Mutations in a minibinder designed against ribosome modulation factor

The starting design is a helical minibinder of 93 residues that lies against a largely helical face of ribosome modulation factor from Alcanivorax borkumensis.

Target sequence: MKRQKRNKDDRAYNRGYNAGLDGKSREDCPFGTLQARTNWMGGWREGRTDFAHGMLGVASIQNLKNIG

Starting design: SEVERRARELIELLRSKGFSEKEIEEKIKIFSQFDEENASILLRYLLEVLKNQSKKVAEKILEKARELAKKGPTPSREEYKAFFAFTASVIAQ

All structures and binding effects described here are computed, not measured.

Binder helices 3 and 5 form most of the interface. Their Ile41, Tyr45, Val49, Tyr80, Phe84 and Ile91 cover a nonpolar strip made of target Leu21, Phe51, Gly54, Met55, Val58 and Ile61. Alongside it, binder Arg44 hydrogen-bonds to the backbone of target Leu21, and binder Arg77 forms salt bridges with target Glu46 and Asp50. From helix 1, binder Glu2 and Arg6 pair with target Lys24 and Asp22, respectively. Each mutant is made from, and compared with, the best binder so far, called the template.

1. Thr74Ile leaves predicted binding about the same. Position 74 lies in a binder loop, where neither threonine nor isoleucine keeps a lasting contact with the target, so the added nonpolar surface apparently has nothing to cover. The starting design remains the template.

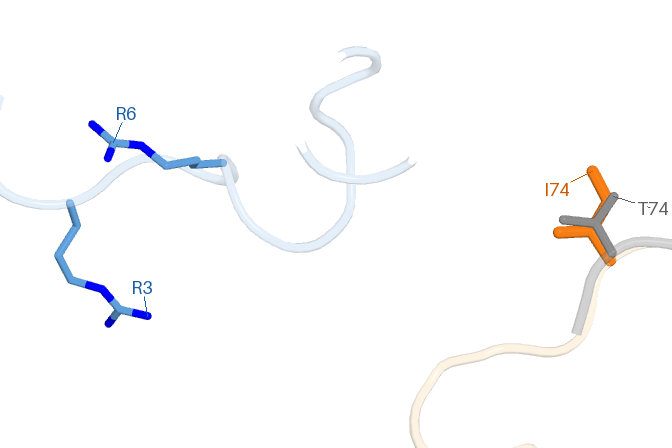
Thr74Ile, with the old side chain in gray, the new one in orange, and target Arg3 and Arg6 in blue. The close-ups each come from a single predicted structure, whose polar contacts are dashed; the discussion ignores those that don't recur across predictions.

2. Arg77Tyr + Lys81His scores far below the template and is dropped. On helix 5, Arg77 lies against target Tyr17 and pairs with target Glu46 and Asp50, while Lys81 touches that same aspartate. The mutant cannot be placed reliably on the target. Removing positive charge opposite an acidic patch is a likely cause, though the two mutations are not separated.

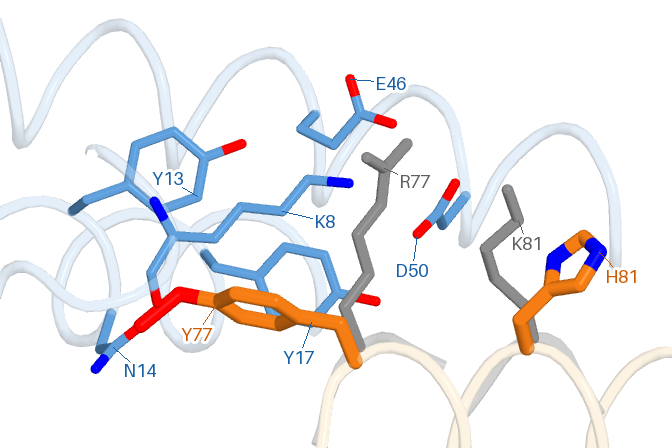
Arg77Tyr + Lys81His, shown with target Tyr13, Tyr17, Glu46 and Asp50.

3. Arg44Ile + Tyr45Thr ranks far lower and is not kept. In the template, these helix 3 neighbours both contact target Phe51, and Tyr45 also covers target Gly54 and Met55. No dependable binding mode emerges for the mutant. Both replacements are shorter, beta-branched residues, which probably cannot supply the arginine's hydrogen bond or the ring's broad surface.

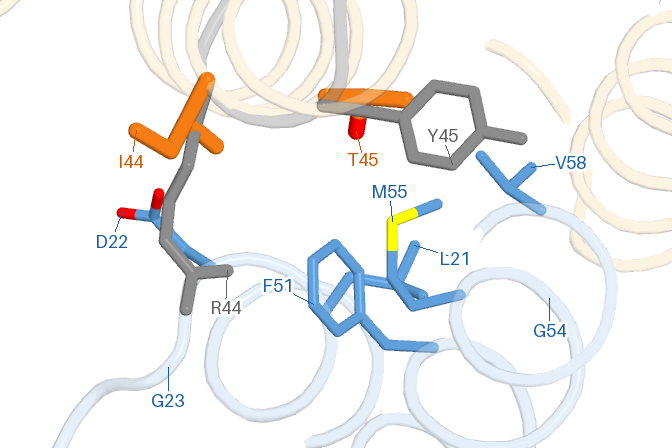
Arg44Ile + Tyr45Thr, shown with target Leu21, Phe51, Gly54 and Met55.

4. Val49Trp + Phe84Arg is expected to reduce affinity greatly, and the template stands. Val49 on helix 3 meets target Met55 and Val58, and Phe84 on helix 5 sits among target Leu21, Asp50, Phe51 and Gly54. The mutant's placement is uncertain. Burying a charge at position 84, crowding position 49, or both could be responsible.

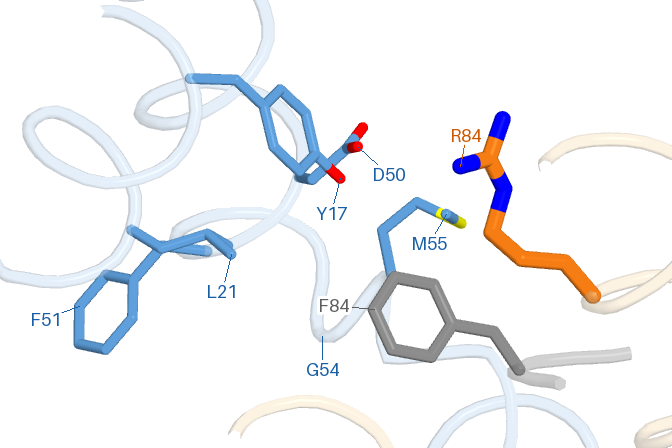
Phe84Arg, shown with target Leu21, Asp50, Phe51 and Gly54.

5. Arg44Lys ranks about level with the template and is not adopted. Lysine keeps the contact with target Phe51 and hydrogen-bonds to the target backbone at Asp22 instead of Leu21. A long chain with a positive tip thus appears sufficient here, without arginine's particular geometry.

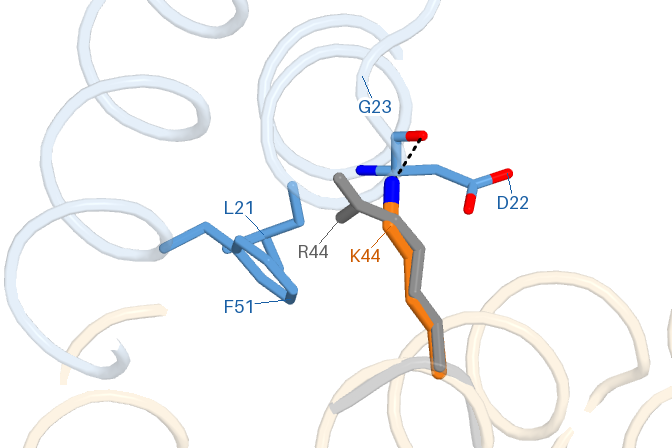
Arg44Lys, shown with target Leu21, Asp22, Gly23 and Phe51.

6. Arg6Asp + Arg44Glu makes the modelled interaction much weaker and is discarded. Binder Arg6 originally pairs with target Asp22, and binder Arg44 bonds to the backbone just beside it. With both charges reversed, the binder finds no well-defined position, plausibly because the new carboxylates repel the aspartate and cannot donate hydrogen bonds.

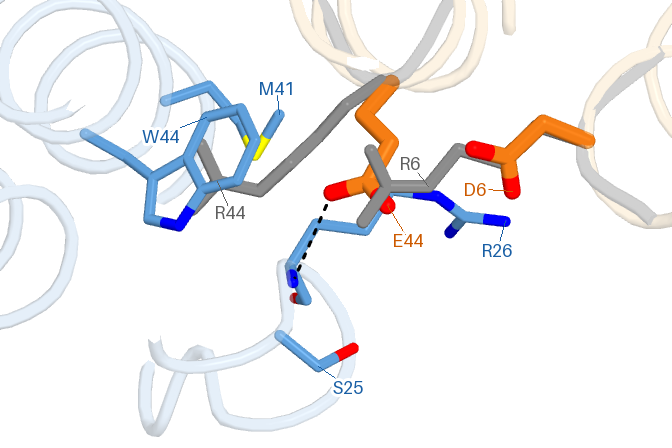
Arg6Asp + Arg44Glu, with the old binder laid onto the new pose and target Ser25, Arg26, Met41 and Trp44 drawn.

7. Ile41Tyr + Arg44Leu scores far below the template, which is retained. Ile41 on helix 3 fits against target Asn18, Leu21 and Asp22, where a tyrosine may be too bulky, and leucine lacks the charged, hydrogen-bonding tip of Arg44. The mutant complex is too uncertain to support either explanation directly.

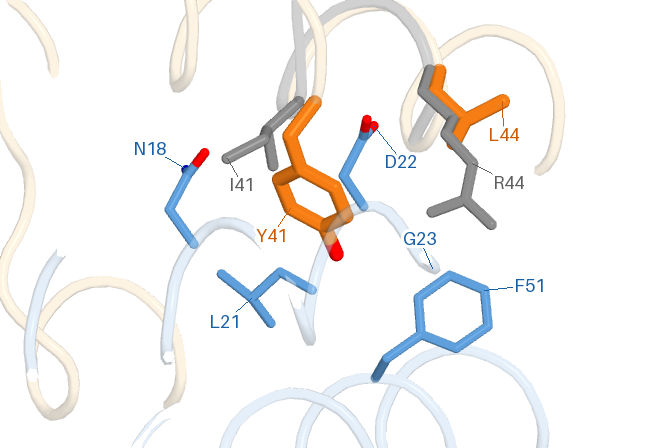
Ile41Tyr + Arg44Leu, shown with target Asn18, Leu21, Asp22 and Phe51.

8. Glu2Tyr + Arg77Leu sharply reduces predicted binding and is set aside. The mutations remove the charges that link Glu2 to target Lys24 and Arg77 to target Glu46 and Asp50, and no reliable arrangement results. As in mutant 2, the loss of Arg77 is a suspect, but it again comes with another change.

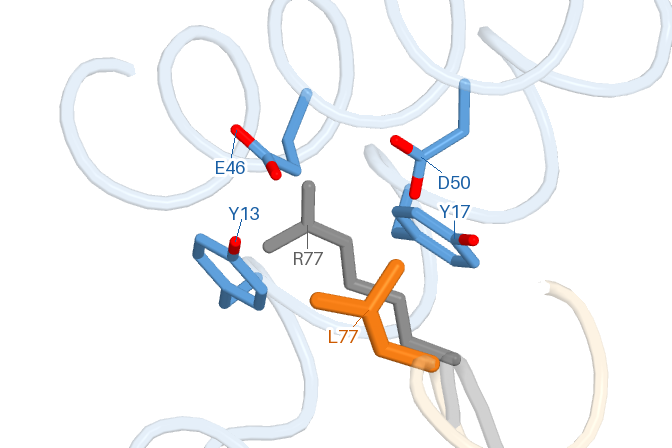
Arg77Leu, shown with target Tyr13, Tyr17, Glu46 and Asp50.

9. Glu37Asn + Ile91Tyr ranks lower and is not carried forward. On helix 3, Glu37 rests against target Asn18, which the shorter asparagine only grazes. On helix 5, Tyr91 keeps the isoleucine's contacts with target Val58, Ile61 and Lys65 and adds Gln62. However, binder Val49 loses target Val58 and binder Ala92 loses target Ile61, so the larger ring may gain its reach at the expense of nearby packing.

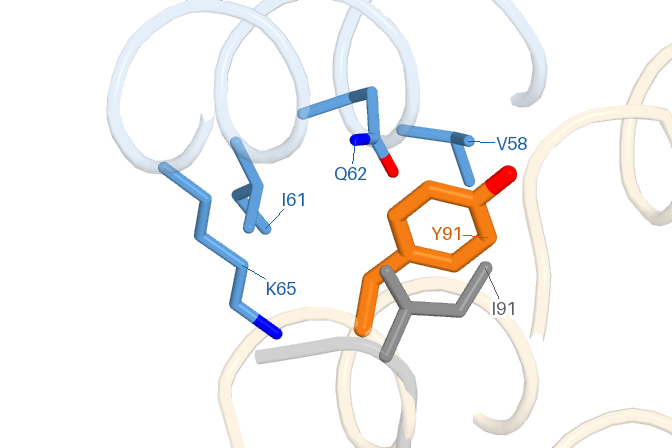
Ile91Tyr, shown with target Val58, Ile61, Gln62 and Lys65.

10. Val49Met + Thr74Tyr scores slightly above the template and replaces it. Met49 keeps the valine's contact with target Met55 but gives up target Val58. In the loop, Tyr74 makes a backbone hydrogen bond to target Arg3, where threonine had no stable contact. That link may help, but this mutant alone cannot assign the small gain to either position.

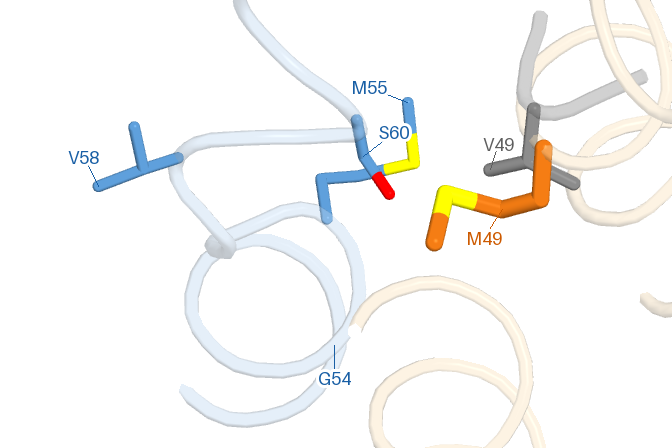
Val49Met, shown with target Gly54, Met55, Val58 and Ser60.

11. Tyr74Thr, which restores the original loop while keeping Met49, probably reduces predicted binding. Threonine makes the same backbone hydrogen bond to target Arg3, so that bond does not require tyrosine. Elsewhere, binder Asn38 loses its hydrogen bond to target Asn18, while the loop gains contact with target Arg6. These mixed changes give no clear explanation, and Tyr74 stays.

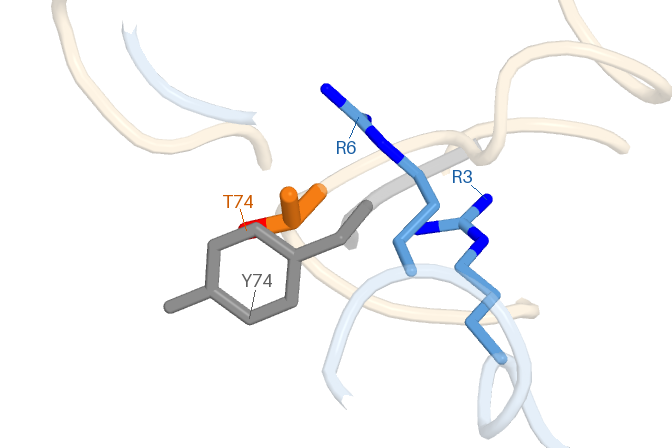
Tyr74Thr, shown with target Arg3 and Arg6.

12. Tyr45Phe weakens the modelled interaction and is rejected. In this template, Tyr45 covers target Phe51, Gly54 and Met55 and hydrogen-bonds to the glycine's backbone. Phenylalanine loses that bond and the methionine contact, the binder shifts, and its Glu48 also leaves target Met55. The hydroxyl's extra reach or polarity seems to help seat helix 3.

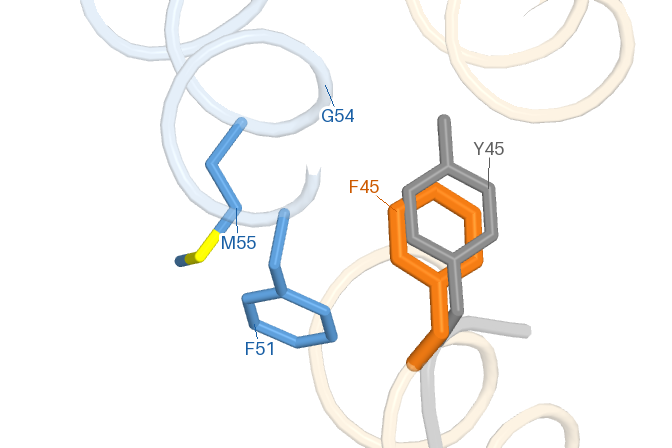
Tyr45Phe, shown with target Phe51, Gly54 and Met55.

13. Leu46Ala + Met49Ala is expected to enhance affinity and becomes the template. Position 46 has no persistent target contact before or after, and Ala49 only brushes target Met55 and Val58, whereas Met49 rested against the former. Binder Ser40 gains a hydrogen bond to target Asp22. Small, helix-favoring residues may let helix 3 settle better, but the contacts at the mutated sites do not explain the gain, and neither mutation can be credited alone.

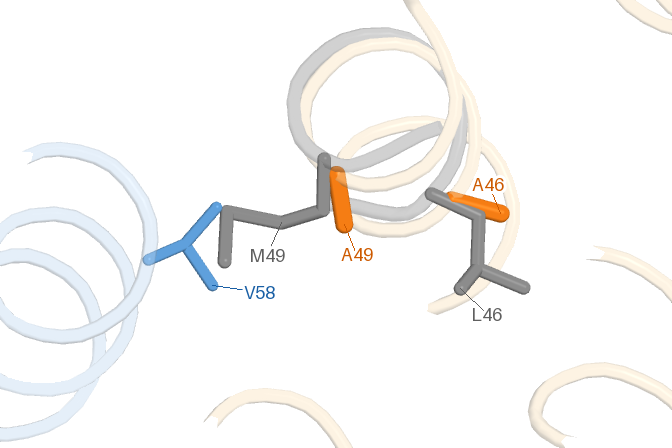
Leu46Ala + Met49Ala, with the old binder laid onto the new pose and target Val58 drawn.

14. Ala88Arg scores below the template and is dropped. Ala88 on helix 5 makes light contact with target Gly57, Val58 and Ile61. Arginine reaches target Gly54 and hydrogen-bonds to the target backbone at His53 and Leu56. Meanwhile, binder Ser40 loses its bond to target Asp22, and binder Arg77 no longer lies closely against target Glu46. Fitting a long, charged residue beside the nonpolar strip may cost more than its new bonds return.

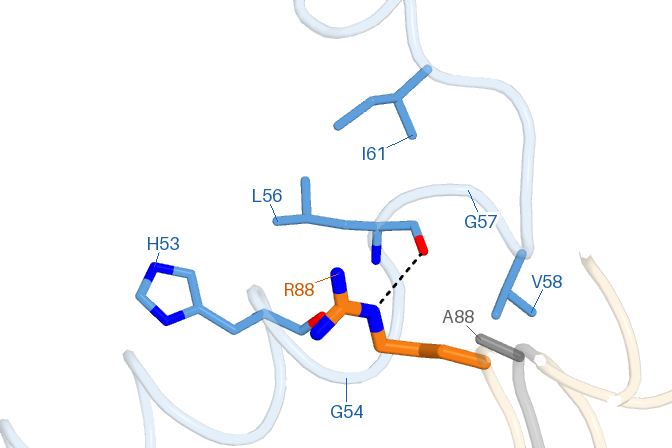
Ala88Arg, shown with target His53, Gly54, Leu56, Gly57, Val58 and Ile61.

15. Tyr45Trp improves predicted binding and is carried forward. The tyrosine in this template contacts target Phe51 and Met55, and tryptophan extends that coverage to target Gly54 and Val58, although binder Phe84 loses touch with the glycine. Because glycine has no side chain, it leaves a shallow space on the target helix that the broad indole ring plausibly fills better than tyrosine or phenylalanine.

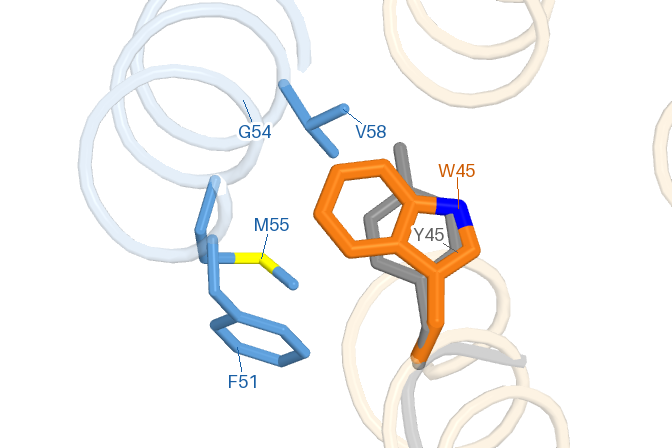
Tyr45Trp, shown with target Phe51, Gly54, Met55 and Val58.

16. Val3Ile + Glu4Lys ranks far lower, leaving the template in place. Neither helix 1 position engages the target consistently, before or after. Farther away, binder Glu37 loses a salt bridge to target Arg15, Trp45 loses target Val58, and Arg77 moves toward target Tyr13 and Asn14. Direct contacts do not account for the drop, which may arise indirectly from altered packing or charge within the binder.

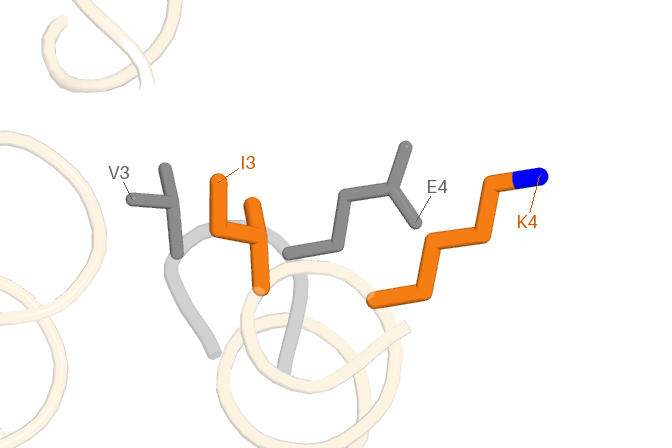
Val3Ile + Glu4Lys, with no target residue close enough to be drawn.

17. Trp45Tyr + Arg77Met is expected to reduce affinity markedly and is not kept. Tyr45 gives up target Gly54 and Val58, reversing mutant 15. Met77 lies against target Lys8, Tyr13, Tyr17 and Glu46 but cannot form the arginine's salt bridges to target Glu46 and Asp50. Both mutations may contribute, and nonpolar contact at position 77 appears a poor substitute for charge pairing.

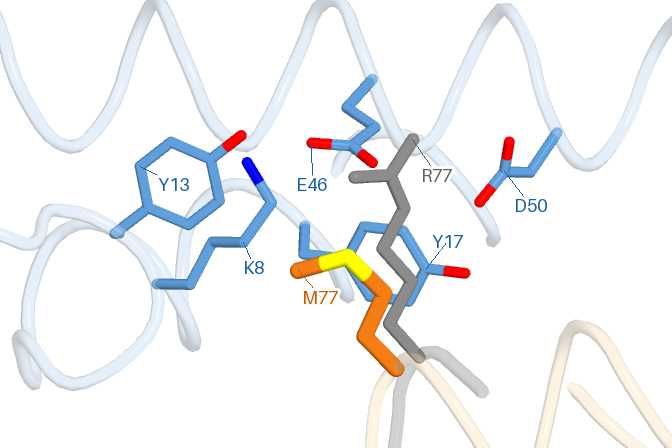
Arg77Met, shown with target Lys8, Tyr13, Tyr17, Glu46 and Asp50.

The best design overall is mutant 15, which differs from the start by Tyr45Trp + Leu46Ala + Val49Ala + Thr74Tyr. It ranks far higher than the starting design, and its interface is predicted with moderate confidence.

Final design: SEVERRARELIELLRSKGFSEKEIEEKIKIFSQFDEENASILLRWALEALKNQSKKVAEKILEKARELAKKGPYPSREEYKAFFAFTASVIAQ

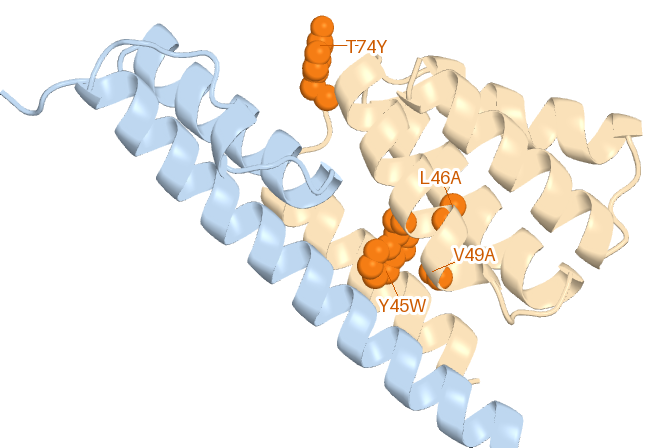
The final complex, with the target in pale blue, the binder in pale orange, and side chains that differ from the start as orange spheres.

The predictions favor a binder that covers the target's nonpolar strip with helices 3 and 5. The clearest preference is for a broad aromatic side chain at binder position 45, over target Phe51, Gly54, Met55 and Val58, with tryptophan ahead of tyrosine and tyrosine ahead of phenylalanine. Binder Ile41, Tyr80 and Phe84 surround target Leu21, while Ile91 and Ala92 cover the end near target Ile61. Alanines at binder positions 46 and 49 are favored as a pair, and tyrosine at 74 more tentatively.

Beside the strip, the predictions favor long, positive side chains on the binder: arginine or lysine at 44, Arg6 near target Asp22, and Arg77 and Lys81 by the acidic patch of target Glu46 and Asp50. Binder Glu37, Asn38 and Ser40 add polar links to target Arg15, Asn18 and Asp22. Largely on the evidence of paired mutations, the predictions argue against removing or reversing those positive charges, placing arginine at 84 or 88, and introducing bulky rings at 41, 49 or 91. They also favor leaving binder Val3 and Glu4 alone, even though these lie outside the interface.